Engineer: How does a binder grip a surface where greasy leucines lie among charged and polar side chains? That is the problem at this site on a response regulator transcription factor.

The target sequence is: MQIKVAITDDHLLVINGIRTMLAPYAHIAVVYHTTDPEQLLPALADTGAQVLLLDIQMPGMDGIELCKQVVKHYPDIKVIALSSFMETHYIKQMLRNGAVGYLLKNTDPETMLAAIEKVYEGEQFLDDSLKQSLLNEVLSGQRSSNYEIPLTRREKEILKLIAEEHSNQEIADMLYISLRTVETHRLNLTQKLAVKNTAGLVKEAIKRGLLE

The starting minibinder is: SAAEERRRAREALREAYLARAFELVQRLVLVEAELRDDALEEADAGDESEERRRERRRRRREYEAEERRLLKQLEQLAKEYQEALEKLEREQQ

Analyst: It has to cover the hydrocarbon while leaving polar groups with partners or water. The starting binder brings two helices to the site. Every structure and binding effect here comes from a prediction model, with no laboratory measurement behind it.

Engineer: Take each step against the working design, the best so far. How would you describe the impact of V29A on binding?

Analyst: Negative, the prediction says. Binder Val29 rests against target Lys92, and with alanine no reliable binding arrangement emerges. A lone methyl probably falls short of the lysine's hydrocarbon stem.

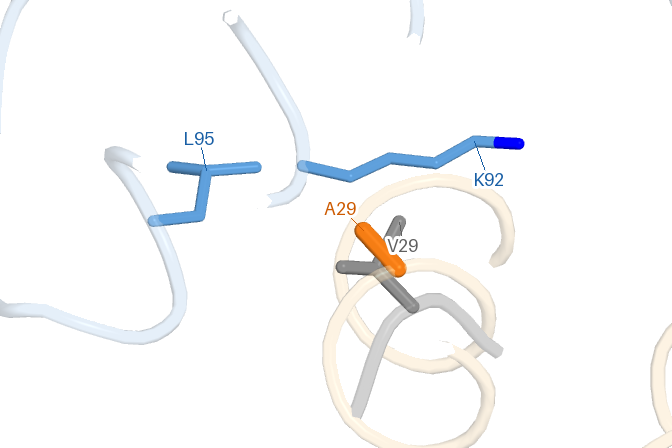
V29A beside target Lys92 and Leu95, with the old side chain gray, the new one orange and target residues blue. Only one of the repeated predictions is pictured each time, with dashes for its possible hydrogen bonds; the text counts only contacts that most of the models share.

Engineer: Should I prioritize E75D?

Analyst: No, predicted binding falls. Binder Glu75, on the second helix, only grazes target Leu139, yet shortening it leaves the binder's placement uncertain. That faint contact doesn't explain the loss.

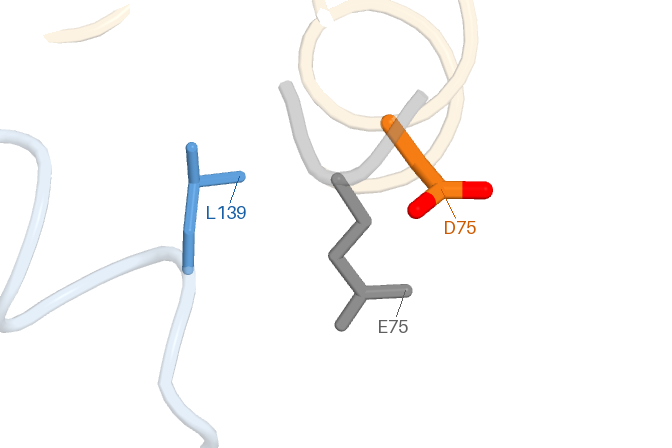
E75D near target Leu139.

Engineer: True or false: F22E would boost affinity.

Analyst: False; expected affinity goes down. Binder Phe22 lies against target Leu126 and Lys131, while the glutamate variant finds no dependable fit. A charge probably makes a poor cover for that hydrocarbon.

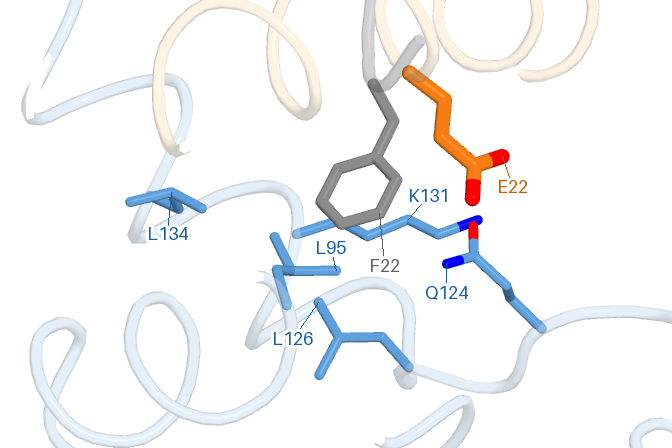
F22E overlaid on the earlier pose, with target Leu126 and Lys131.

Engineer: Is binding diminished in the V25L variant?

Analyst: No, it is predicted to be enhanced, and this becomes the working design. On the first helix, valine meets target Leu135, while the longer leucine also reaches Leu134 and Val138. That broader nonpolar cover apparently outweighs losses elsewhere: binder Asp37 gives up its salt bridge to target Arg96, and binder Leu74 leaves target Leu135 and Val138.

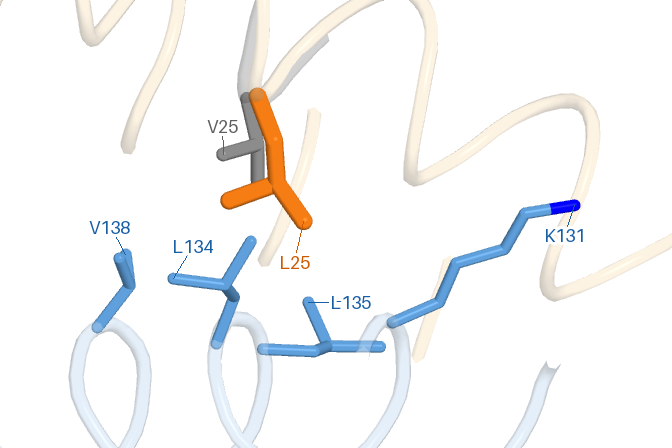
V25L among target Leu134, Leu135 and Val138.

Engineer: Does L18R tend to improve or spoil binding?

Analyst: It tends to spoil it in the model. Binder Leu18 nestles against target Asp128, Lys131 and Gln132. With arginine the binder sits differently, forming salt bridges to target Asp108 and Asp127 and a hydrogen bond to Thr111. New polar pairings need not make a better interface.

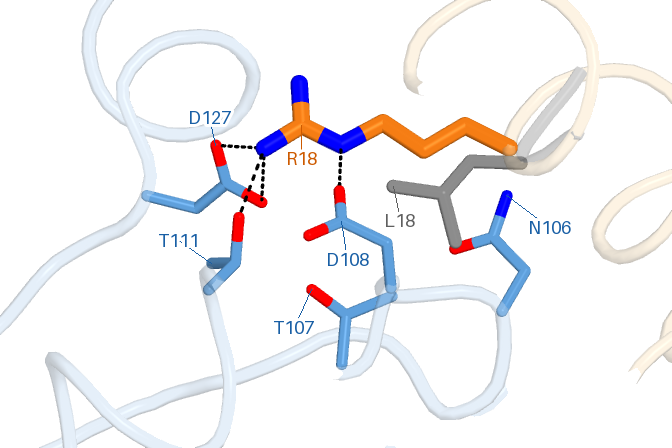
L18R with target Asp108, Thr111 and Asp127, the old binder overlaid on the new pose.

Engineer: What is the impact of L18S?

Analyst: Strongly negative, as computed. Leucine's fit against target Asp128, Lys131 and Gln132 gives way to an uncertain complex. Serine is probably too small and polar to cover their carbon portions.

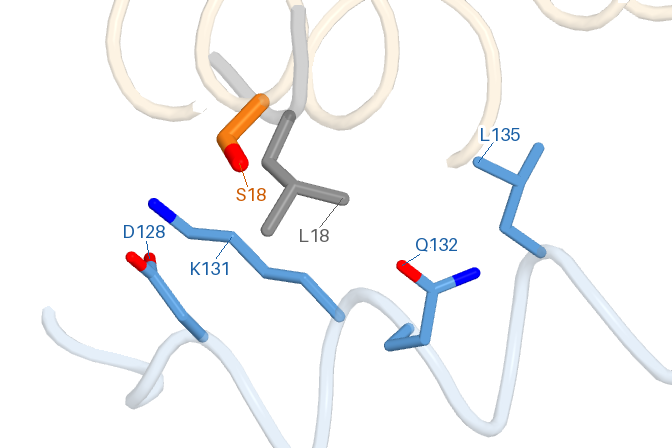
L18S overlaid on the earlier pose, with target Asp128, Lys131 and Gln132.

Engineer: Does V29I deserve priority when choosing binders to make?

Analyst: Yes, predicted binding rises, so the replacement is kept. Isoleucine holds valine's contact with target Lys92, and binder Ala78 regains target Leu139. Given alanine's result, this position seems to reward nonpolar bulk.

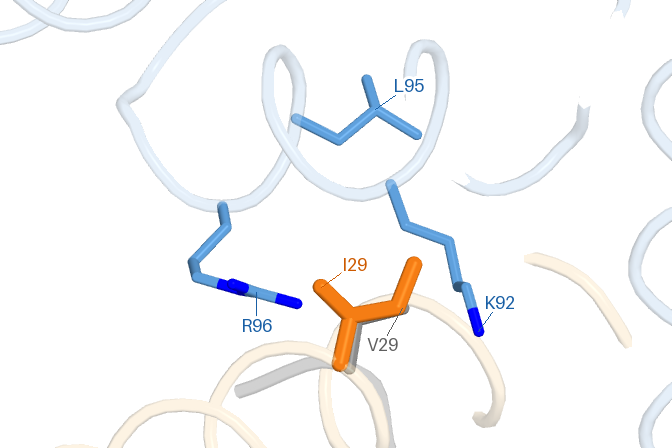
V29I beside target Lys92, Leu95 and Arg96.

Engineer: True or false: L35F would raise affinity.

Analyst: False; modelled affinity drops. Binder Leu35 has no consistent partner, whereas phenylalanine reaches target Tyr147. The binder shifts, its Glu32 pairing with target Arg96 and its Ala78 leaving target Leu139. The shift may cost more than the new contacts return.

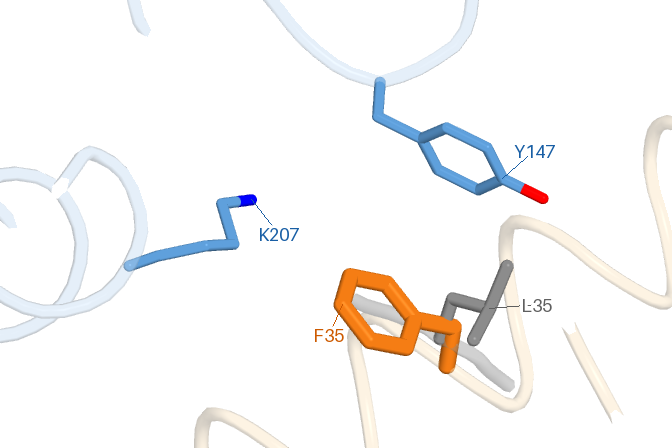
L35F with target Tyr147 and Lys207, the old binder overlaid on the new pose.

Engineer: Is binding diminished with L18K?

Analyst: Yes, the predicted loss is large. Where leucine fits against target Asp128, Lys131 and Gln132, lysine yields no trustworthy arrangement. A nearby aspartate apparently isn't enough to make a positive charge welcome.

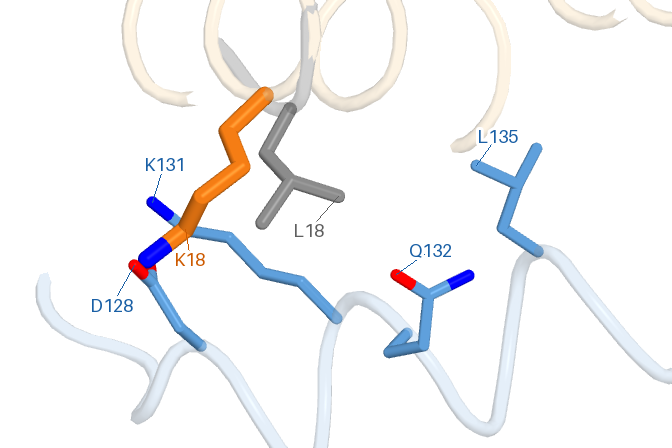
L18K overlaid on the earlier pose, with target Asp128, Lys131 and Gln132.

Engineer: Tell me whether E75M improves or spoils binding.

Analyst: It is expected to spoil it. Glutamate skims target Leu139, while methionine settles against target Gln142. The binder moves, and its Leu71 trades target Arg143 for Gln142. Since aspartate also loses, glutamate's length and charge may both matter.

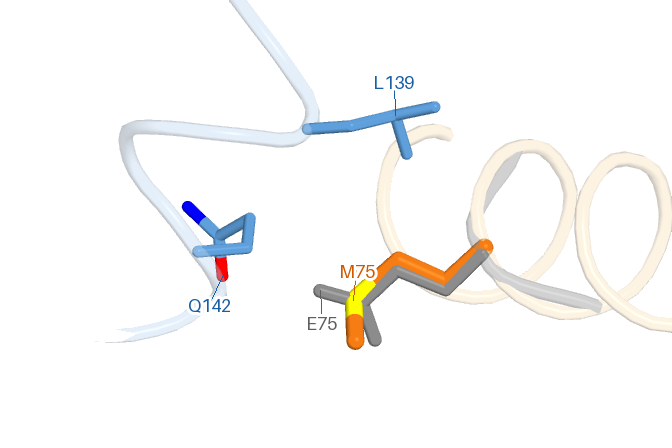
E75M with target Leu139 and Gln142, the old binder overlaid on the new pose.

Engineer: How would you describe the effect of F22I?

Analyst: Sharply negative, by prediction. In the working design, Phe22 spans target Leu95, Gln124, Leu126 and Lys131; the isoleucine variant cannot be placed reliably. Together with glutamate's result, that suggests the broad ring matters beyond simply being greasy.

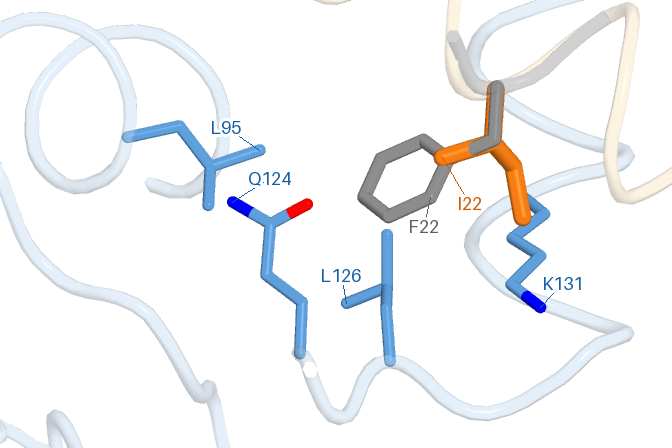
F22I overlaid on the earlier pose, with target Leu95, Gln124, Leu126 and Lys131.

Engineer: Should I prioritize A33G?

Analyst: Yes, computed binding rises, and it joins the working design. Binder Ala33 presses against target Arg96, which glycine merely brushes, and binder Ala78 loses target Leu139. These contacts don't explain the gain, and glycine usually destabilizes helices.

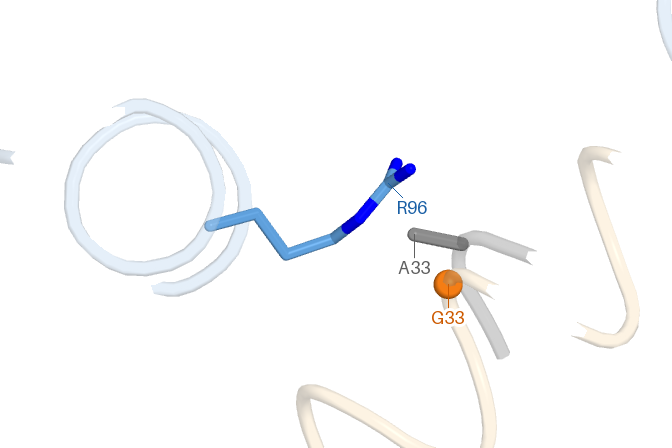
A33G beside target Arg96.

Engineer: True or false: Q26I would boost affinity.

Analyst: True, predicted affinity goes up, and it carries forward. Binder Gln26 hydrogen-bonds to target Gln124; isoleucine leans against it instead. Binder Phe22 picks up target Gln124 and Phe125, and binder Ala78 recovers target Leu139. Snug packing on the Gln124 loop may be worth more than a hydrogen bond that water can also supply.

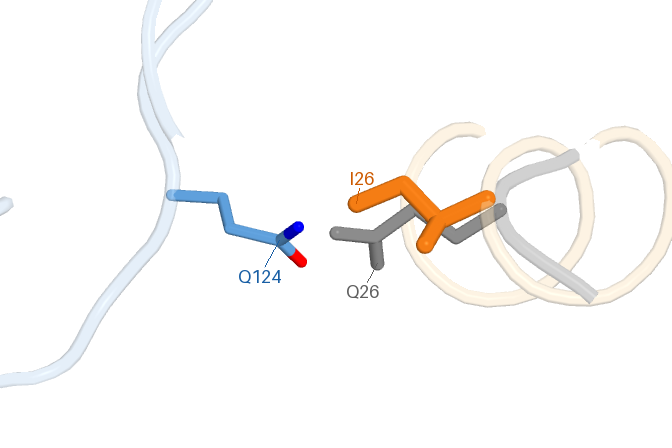
Q26I beside target Gln124.

Engineer: Is binding diminished in the R14N variant?

Analyst: No, it is predicted to stay about level, so the working design keeps arginine. Binder Arg14 by now only skims target Asp128 and Gln132, and asparagine skims Gln132, so there seems little to lose.

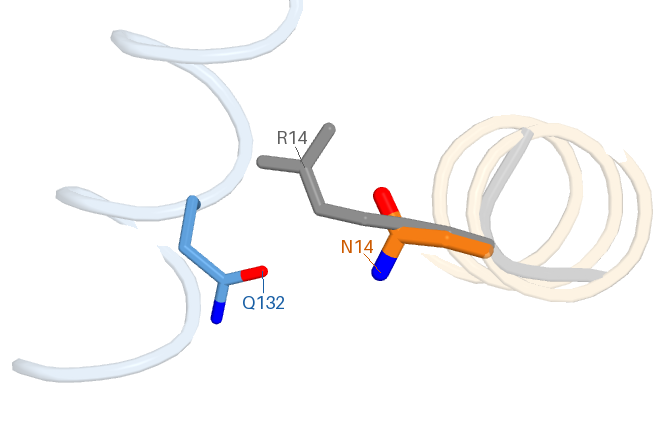
R14N with target Gln132, the old binder overlaid on the new pose.

Engineer: Does L18W tend to help or harm binding?

Analyst: It harms modelled binding greatly. Leucine contacts target Asp128 and Lys131; tryptophan contacts Lys131, Gln132 and Leu135. Meanwhile binder Ala21 loses target Leu135, and binder Ala78 loses target Leu139. The bulky ring may prop the surfaces apart. Across these replacements, position 18 seems to need both leucine's size and its nonpolar character.

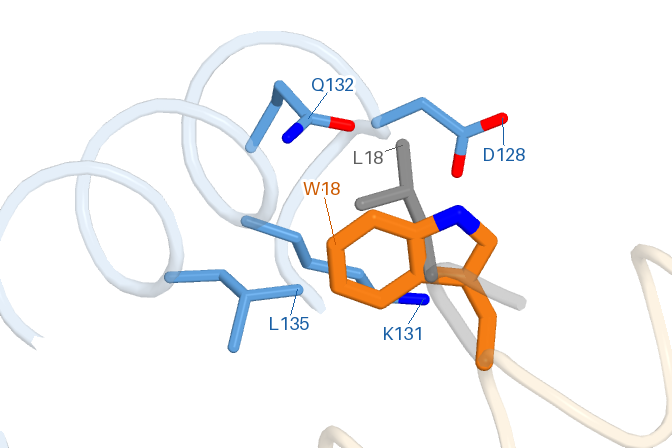
L18W among target Asp128, Lys131, Gln132 and Leu135.

Engineer: What impact does E15P have?

Analyst: Negligible, the model suggests, and it is not adopted. Binder Glu15 has no lasting target contact. Proline grazes target Asp128, and binder Arg14 gains a hydrogen bond to target Gln132. Proline often disrupts helices, so I wouldn't generalize from this tolerance.

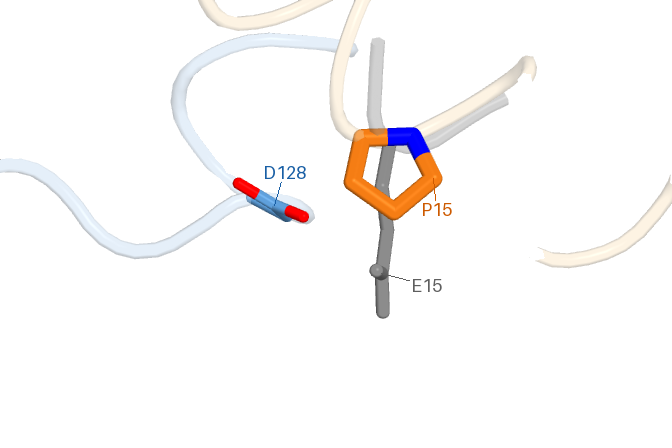
E15P near target Asp128.

Engineer: Should A21I be a priority?

Analyst: No, predicted binding falls, so alanine stays. Either side chain touches target Leu135, but with isoleucine, binder Tyr17 loses that leucine while binder Ala78 gains it. Extra bulk may disturb how the neighbors fit around it.

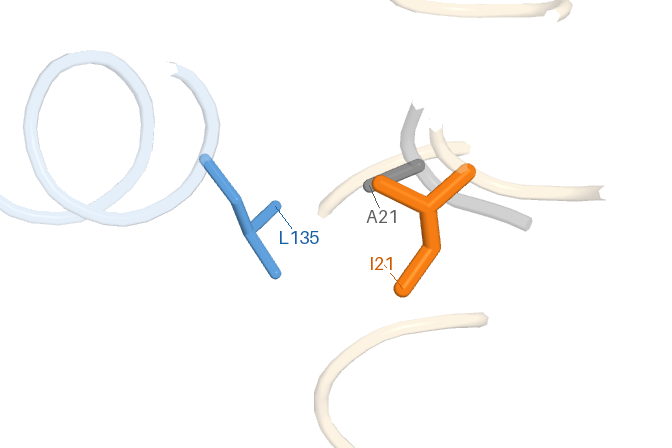
A21I beside target Leu135.

Engineer: Which design is best overall?

Analyst: The one carrying V25L/Q26I/V29I/A33G. It is predicted to bind far better than the start, with a confidently modelled interface.

Its sequence is: SAAEERRRAREALREAYLARAFELLIRLILVEGELRDDALEEADAGDESEERRRERRRRRREYEAEERRLLKQLEQLAKEYQEALEKLEREQQ

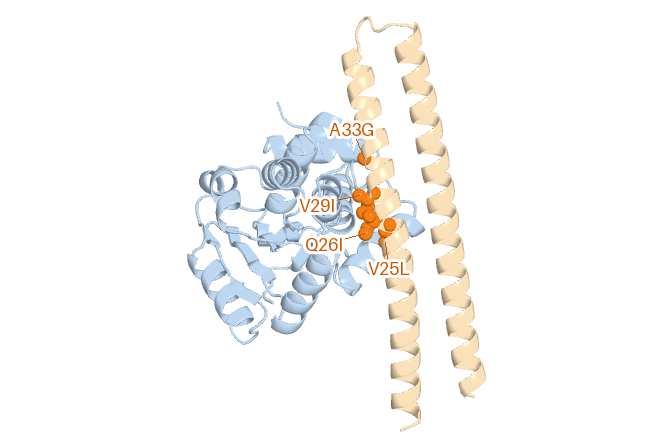
The final complex, with the target pale blue, the binder pale orange and side chains that differ from the start as orange spheres.

Engineer: So what does this target want from a binder?

Analyst: The predictions favor a closely sized nonpolar face on the first helix. That means leucine at binder position 18 against target Asp128 and Lys131, and phenylalanine at 22 with isoleucine at 26 against the target loop from Gln124 to Leu126. They also favor leucine at 25 against target Leu134 and Leu135, isoleucine at 29 against target Lys92 and Arg96, and small residues at 21 and 33, alanine and glycine respectively.

Around that core, binder Tyr17, Leu28 and Ala78 cover target Leu135, Val138 and Leu139. Binder Glu32 and Glu67 form salt bridges with target Arg143, which binder Leu71 also touches, though no step tests these supporting residues.

The predictions argue against charge or a big size change at binder position 18, losing the ring at 22, enlarging 21, shrinking 29, and replacements at 35 or 75 that gain a contact while shifting the whole binder.